Designing a minibinder against restriction endonuclease subunit R

Our target is restriction endonuclease subunit R from a Bacteroidales bacterium, possibly just one domain of it.

Target sequence: MQRLNLPEYPAKTRVVDGQQQIFDDVRMKYVALIPEEWVRQQFIGYLINDRKYPKSLIAVEHPLTINGVSHRADIVVFKSDGKPLVVVECKAPEVAISQNVVQQISRYNIFLKAPILILTNGITHFCAQIDFGSSSSKQLTTIPFYDELKMIYV

Starting minibinder: QINIFDLLAQSEIDEAKESGDEDYEKVTSEDIIKIFRESNSFEELKEAMEKAGLGKAYEKFVKEIQ

Computed backbone of the complex, before any changes:
Amino acid sequence: MQRLNLPEYPAKTRVVDGQQQIFDDVRMKYVALIPEEWVRQQFIGYLINDRKYPKSLIAVEHPLTINGVSHRADIVVFKSDGKPLVVVECKAPEVAISQNVVQQISRYNIFLKAPILILTNGITHFCAQIDFGSSSSKQLTTIPFYDELKMIYV
Amino acid sequence: QINIFDLLAQSEIDEAKESGDEDYEKVTSEDIIKIFRESNSFEELKEAMEKAGLGKAYEKFVKEIQ
């Protein structure tokens, strides 16, 4: 497993027909263990264990109901009212976190309207606080704790 | 530090120019940001972008999400 710039979390892995798989505790199933999936699973572990996000509020590969066009967000954290709080895009570690990748996640967040946007390749983490009312954003230096966001947005 | 709304607005202007949208020179970043802020669905976004002369940029915007 590639080392990431995150605390390492124990992962359930297996080999089936020569293919490595990793257990996704949110979706309760094994999925193919590719570099991006390794980042996704370790980042989910980070949110839950270090930043204290409730697992029950986390969705993985969340469908976007966008006017007849189907898309899936990598990770969405919801508020208790069912509205998005955080959206996360995960990339494989070799993928640079670039302006184009920020544009991609920002486009689908126009309709999710999550106030927190995160982009990670497991090595570099980008985090922005979005104010849709004033059409402004502010880059954050750390991933917020759930309780900090709960105080502001929930 | 860049404002994400400015980033997206400029991306749409650049795409409109590359795609041959007719009126891209008449549209400012502030116009596009207002469209993004005021649209609550893809249908509303499509209608607003087409009205602004940015229909081809809208098509690319939808493709970039998929």

Every structure and outcome we discuss is a computational prediction, with none measured in the laboratory.

Trial 1. We begin with Q1E and E43D, which are predicted to be tolerated, performing about as well as the starting design, our reference. The binder's Gln1 only grazes target Gln139, whereas glutamate hydrogen-bonds to that residue's backbone and also meets target Lys138. Binder position 43 brushes target Asn67 either way. The extra contacts bring no clear benefit, so the reference stands.

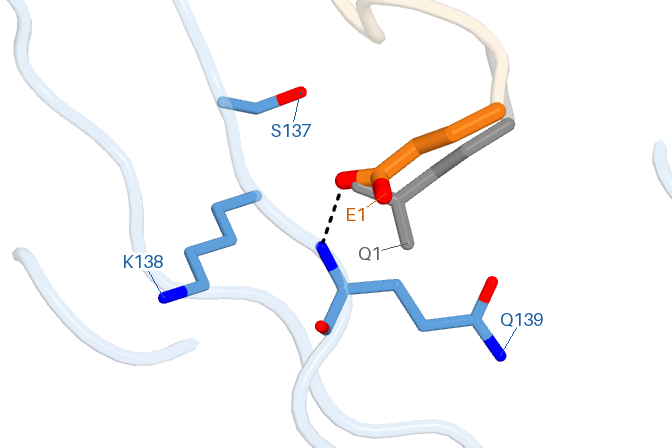
Q1E beside target Ser137, Lys138 and Gln139, with the old side chain gray, the new one orange and the target's residues blue. These views use one predicted model apiece and draw its polar contacts as dashes; a bond that most other predictions lack is treated as absent in the text.

Trial 2. Pairing Q1E with R37G is predicted to be tolerated, with little net change. The binder's Glu1 again reaches the backbone of target Gln139. In helix 2, glycine gives up the hydrogen bond from binder Arg37 to target Ser135 and finds no lasting partner. That bond looks dispensable, unless Glu1 is compensating. We keep neither edit.

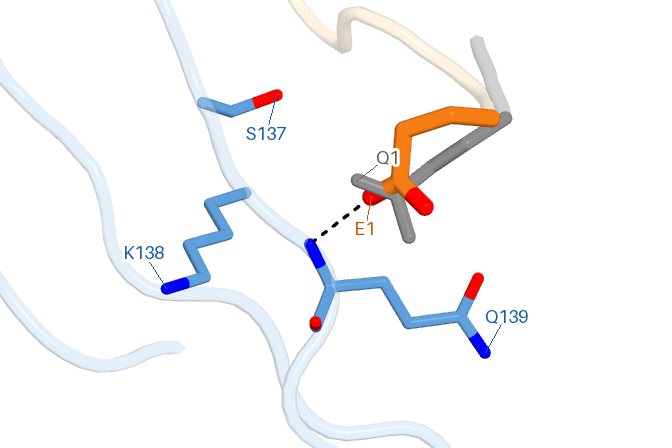
Q1E with target Ser137, Lys138 and Gln139.

Trial 3. Now a single edit, F42A, and it is predicted to be strongly advantageous. In helix 3, the binder's Phe42 lies against target Ile66 and Phe111. Alanine still touches Phe111 and adds a backbone hydrogen bond to target Asn67. Binder Lys46 and Tyr58 now also reach Asn67, and binder Val62 meets Ile66. Plausibly, the bulky ring was holding this part of the target away. The gain comes even though binder Leu7 loses target Val102 and binder Glu12 loses its salt bridge to target Arg107. This design becomes the reference.

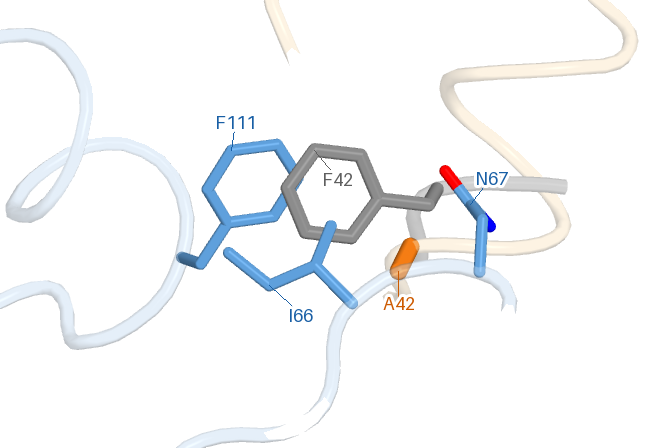
F42A with target Ile66, Asn67 and Phe111.

Trial 4. R37N on its own is predicted to be damaging. The binder's Arg37 touches target Gly133 and hydrogen-bonds to target Ser135. Asparagine keeps the Ser135 bond and trades Gly133 for contact with target Phe132, including a bond to its backbone. Elsewhere, binder Phe36 gains a backbone bond to target Lys113, and binder Ala42 meets target Ile66. These contacts do not explain the setback, and we retain arginine.

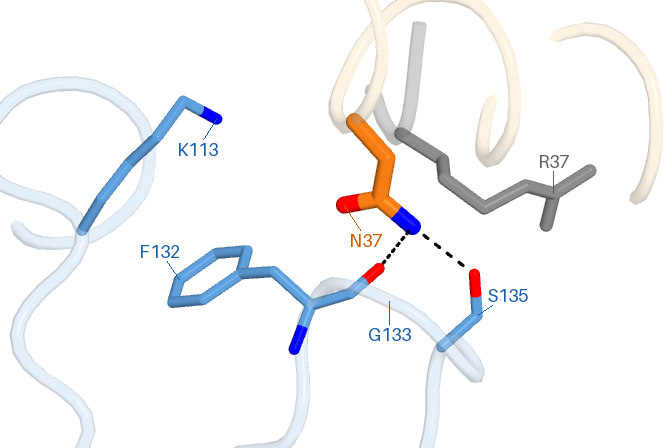
R37N with target Lys113, Phe132, Gly133 and Ser135.

Trial 5. The combination of I4A, F5L, Y58P and I65F is predicted to be severely damaging, with no reliable binding pose. In the reference, binder Ile4 sits at target Ser137, and binder Phe5 spreads across target Ile130, Asp131, Phe132, Ser135 and Ser136. In the binder's helix 4, Tyr58 bonds to target Asn67, while Ile65 meets target His71, Tyr108 and Phe111. Smaller side chains could leave gaps, proline could disrupt the helix, and a new ring could crowd it. We cannot separate these possibilities, and we discard the set.

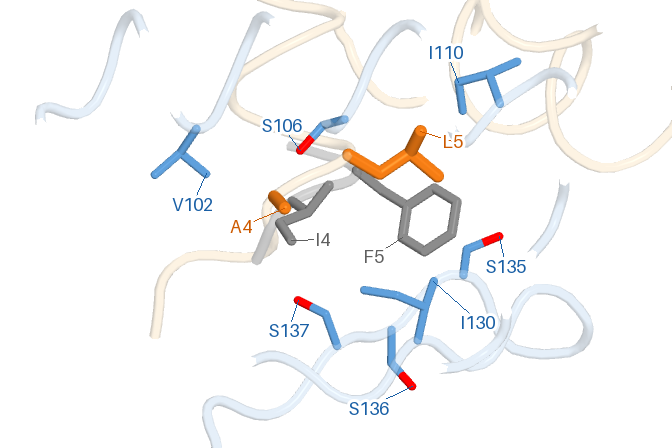
F5L and I4A overlaid on the reference pose, near target Val102, Ile130, Ser135, Ser136 and Ser137.

Trial 6. Together, I4V and I33K are predicted to be advantageous. The binder's Val4 preserves isoleucine's contact and backbone hydrogen bond with target Ser137. Its Lys33 rests against target Ser135, which Ile33 only skims, and its Leu7 regains target Val102. A slightly smaller branched residue may seat helix 1 better, or lysine may suit the polar surroundings of Ser135. Both edits enter the reference.

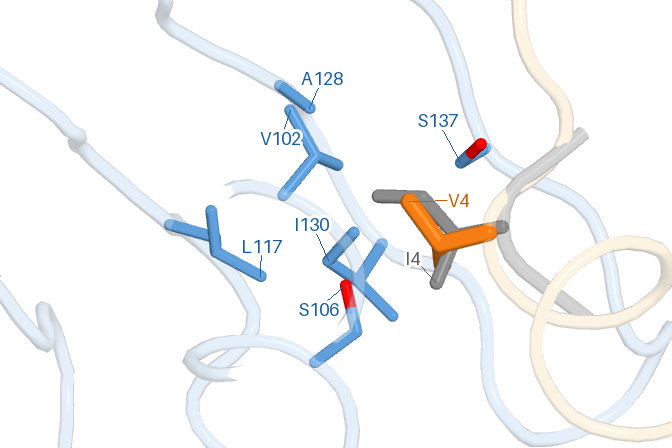
I4V with target Val102, Ser106, Ala128, Ile130 and Ser137.

Trial 7. Next come F36L, R37G, S41T and E64L, a set predicted to be advantageous. Binder Leu36 keeps phenylalanine's contact with target Ile110, and binder Gly37 gives up target Gly133 and Ser135. Both now hydrogen-bond through their backbones to target Lys113, so less bulk may let the end of helix 2 approach that lysine. Binder Thr41 just reaches target Phe111, where serine has no steady contact. Binder Leu64 replaces a salt bridge to target Arg107 with packing, which arginine's long hydrocarbon stem can support.

The binder's N-terminus shifts too: Ile2 moves from target Ser137 to Phe126 and Gln139, Asn3 switches its bond from target Ser135 to Ser137, and Val4 loses its packing against Ser137. We carry all four edits forward without crediting any one.

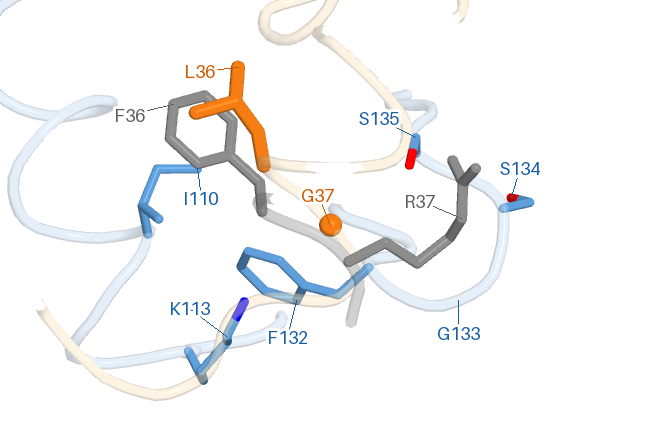
R37G and F36L with target Ile110, Lys113, Phe132, Gly133 and Ser135.

Trial 8. Heavy damage is predicted for L8F, K34R, L36F and F61I, and the model finds no dependable pose. In the reference, binder Leu8 fits against Gln103, Ser106 and Ile110 of a target helix, and binder Phe61 covers target Arg107, Ile110 and Phe111. A ring at position 8 may be too large, and isoleucine at 61 may cover too little. Binder Lys34 hardly reaches target Ser135, and Phe36 has already served in earlier references, so those edits are weaker suspects. The reference stays.

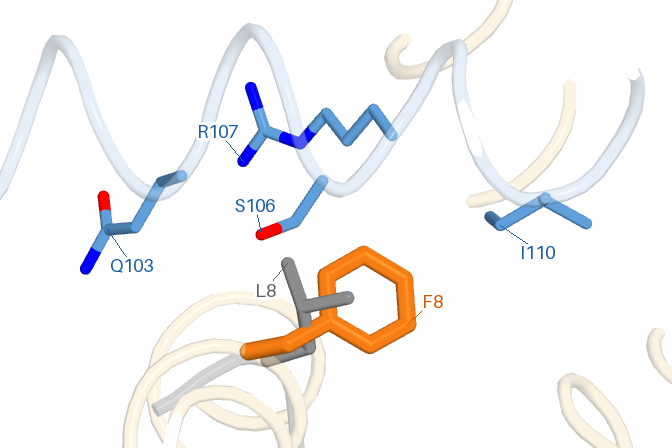
L8F with target Gln103, Ser106, Arg107 and Ile110.

Trial 9. V4E with S39E is predicted to be severely damaging, and no trustworthy complex emerges. The binder's Val4 lies against target Ile130 and bonds through its backbone to target Ser137, so glutamate would put a charge beside a nonpolar side chain. Binder Ser39 makes a backbone bond to target Lys113. An acid near lysine sounds attractive, but it could also disturb this binder loop. Either edit may be responsible, and we drop both.

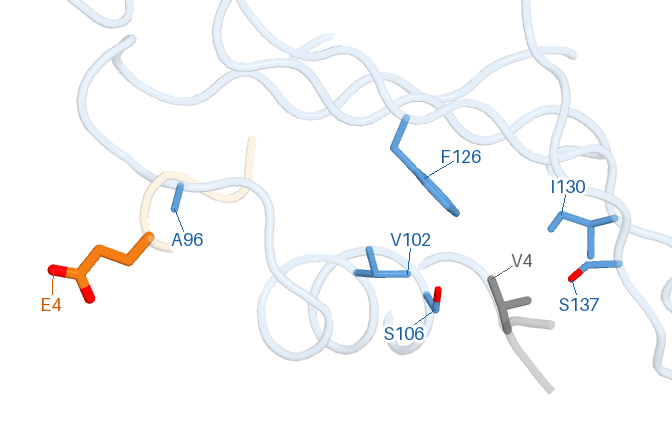
V4E overlaid on the reference pose, with target Val102, Ser106, Phe126, Ile130 and Ser137.

Trial 10. For L7V, S11I, K33R and Y58F, the prediction is strongly damaging. Binder Leu7 spans target Gln99, Val102 and Gln103, while the shorter valine reaches only Gln103. Binder Ile11 also touches Gln103, but cannot make serine's hydrogen bond to target Arg107. Binder Phe58 touches target Asn67 without tyrosine's hydrogen bond, and binder Arg33 preserves the backbone bond to target Ser135. Binder Ile2 also slips from target Phe126 and Gln139 back to Ser137. A looser grip by helix 1 is one reasonable explanation. Nothing carries forward.

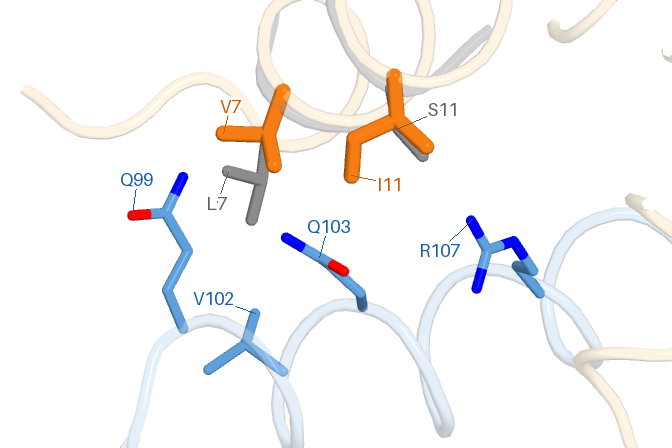
L7V and S11I with target Gln99, Val102, Gln103 and Arg107.

Trial 11. Taken together, N3R, S39E, Y58M and L64A are predicted to be very damaging, leaving the pose unresolved. In the reference, binder Asn3, Ser39 and Tyr58 hydrogen-bond to target Ser137, Lys113 and Asn67 respectively, and binder Leu64 leans on target Arg107. Arginine may be too long for the Ser137 site, methionine lacks tyrosine's hydroxyl, and alanine offers less surface. S39E recurs from trial 9, which is suggestive, but it is never tested alone. We keep the reference.

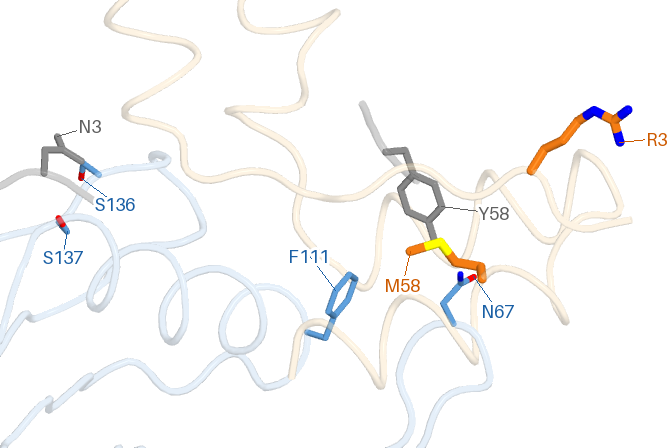
N3R and Y58M overlaid on the reference pose, with target Asn67, Phe111, Ser136 and Ser137.

Trial 12. L7Y plus Y58L is predicted to be highly damaging. Binder Tyr7 keeps leucine's partners, target Gln99, Val102 and Gln103, and even adds a backbone bond to Gln103. However, binder Val4 loses target Ile130, and binder Ile2 trades its bond to target Gln139 for one to Ser137, so the larger ring may displace the start of the chain. Meanwhile, binder Leu58 loses hold of target Asn67. Either change could account for the result, and both are set aside.

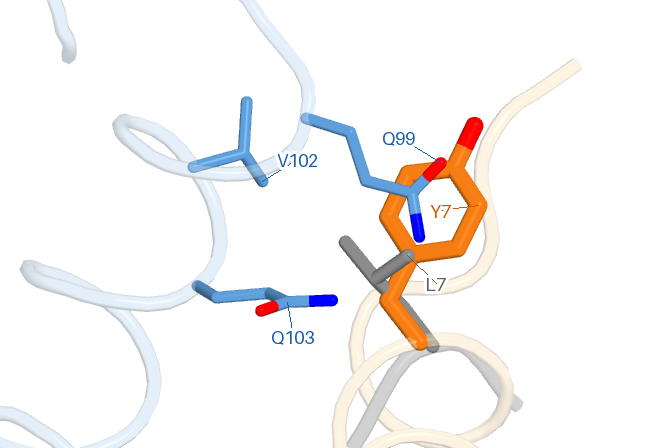
L7Y with target Gln99, Val102 and Gln103.

Trial 13. With E15S and V62I, the change is predicted to be advantageous. Binder position 15 has no stable target contact before or after. Binder Ile62 keeps valine's contact with target Asn67 and extends to target Phe111, so its extra carbon may fill space beside that ring, although we cannot exclude an indirect effect of Ser15. Binder Val4 regains packing against target Ser137, while binder Leu8 loses target Gln103. Notice that binder Tyr58 loses its hydrogen bond to Asn67, so that bond appears nonessential. This is our new reference.

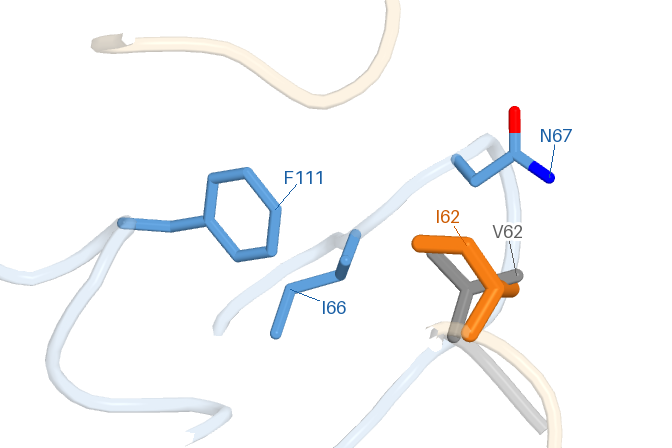
V62I with target Ile66, Asn67 and Phe111.

Trial 14. N3R, L7F, L8Y and A42E are predicted to be severely damaging as a group, and yield no credible pose. The edits replace the binder asparagine that bonds to target Ser137 and put rings in place of both binder leucines lying along the target helix from Gln99 to Ile110. They also place a longer, charged residue against target Asn67 and Phe111, where trial 3 favors alanine. Crowding is plausible at several sites, so the reference remains.

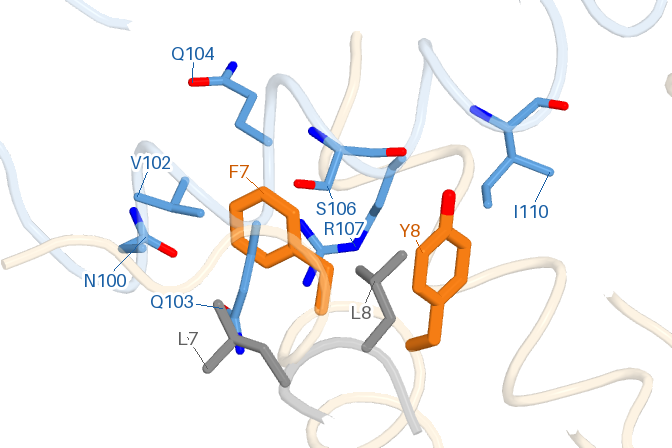
L8Y and L7F overlaid on the reference pose, with target Val102, Gln103, Ser106, Arg107 and Ile110.

Trial 15. The pair L7Q and Y58R is predicted to be strongly damaging. Binder Gln7 retains target Gln99 and Gln103 but loses the nonpolar Val102, and binder Val4 loses its packing against target Ile130 and Ser137. Binder Arg58 makes no lasting contact, though Tyr58 itself only grazes target Asn67 by now. A new bond from binder Lys46 to Asn67 does not rescue the design. The contacts point toward lost hydrophobic packing around helix 1, without proving it. We adopt neither edit.

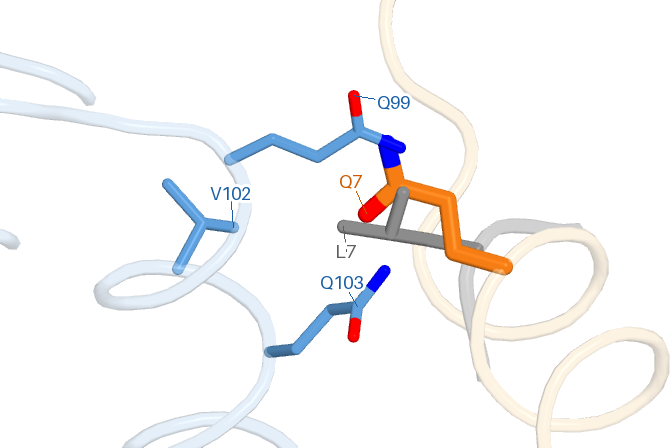
L7Q with target Gln99, Val102 and Gln103.

Trial 16. Severe damage is predicted for L8H with K34S, which leaves no convincing bound arrangement. The binder's Lys34 only skims target Ser135, whereas its Leu8 nestles against target Ser106 and Ile110. Histidine is therefore the likelier cause: a rigid, polar ring may fit poorly where a flexible hydrocarbon sits, echoing the rings in trials 8 and 14. The reference is unchanged.

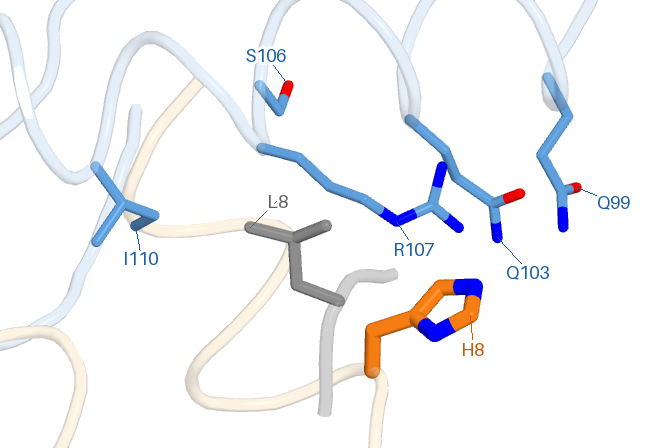
L8H overlaid on the reference pose, with target Gln103, Ser106, Arg107 and Ile110.

Trial 17. F5H alongside A42K is predicted to be highly damaging. Binder His5 hydrogen-bonds to the backbones of target Ser135 and Ser136, but abandons phenylalanine's hydrophobic partners, target Ile130 and Phe132. Binder Lys42 keeps target Phe111 and moves from target Asn67 to Gly68 and Val69. Binder Val4 shifts from target Ile130 and Ser137 to Phe126, and binder Leu36 loses its bond to target Lys113. New backbone bonds, including from binder Asn40 and Leu64, apparently cannot offset the disturbed fit. Both edits are dropped.

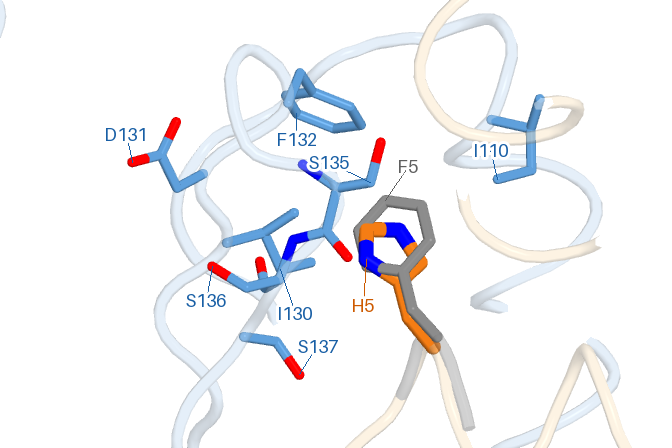
F5H with target Ile130, Phe132, Ser135 and Ser136.

The best design overall is the one from trial 13, carrying I4V, E15S, I33K, F36L, R37G, S41T, F42A, V62I and E64L. It is predicted to be far better than the start, with a confidently modelled interface.

Final minibinder: QINVFDLLAQSEIDSAKESGDEDYEKVTSEDIKKILGESNTAEELKEAMEKAGLGKAYEKFIKLIQ

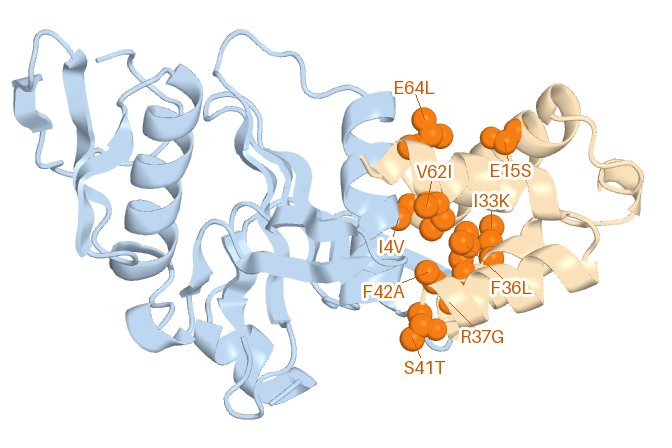
The whole final complex, with the target pale blue, the binder pale orange and side chains that differ from the start as orange spheres.

So what does this target want? Along binder helix 1, the predictions favor a compact hydrophobic residue at position 4 and phenylalanine at 5, beside target Ile130, Phe132 and Ser137. They favor leucines at 7 and 8 against target Val102 and Ile110, with binder Asn3 and Ser11 bonding to target Ser137 and Arg107.

Around target Phe111, they favor a small residue at binder position 42, the clearest gain from a single edit. The binder's Leu45, Phe61, Ile62, Leu64 and Ile65 complete a nonpolar surface over the region of target Arg107 and Phe111. Near target Lys113, the favored arrangement uses backbone hydrogen bonds from binder Leu36, Gly37 and Ser39.

The predictions argue against rings at binder positions 7 and 8, polar or charged residues at 4, 5 and 7, and bulk at 42. They also disfavor asparagine at 37 and suggest caution with replacing Ser39 or Tyr58. Most of these warnings come from combined edits and remain inferences. Across the trials, close nonpolar fit appears to be favored over added side-chain hydrogen bonds or salt bridges.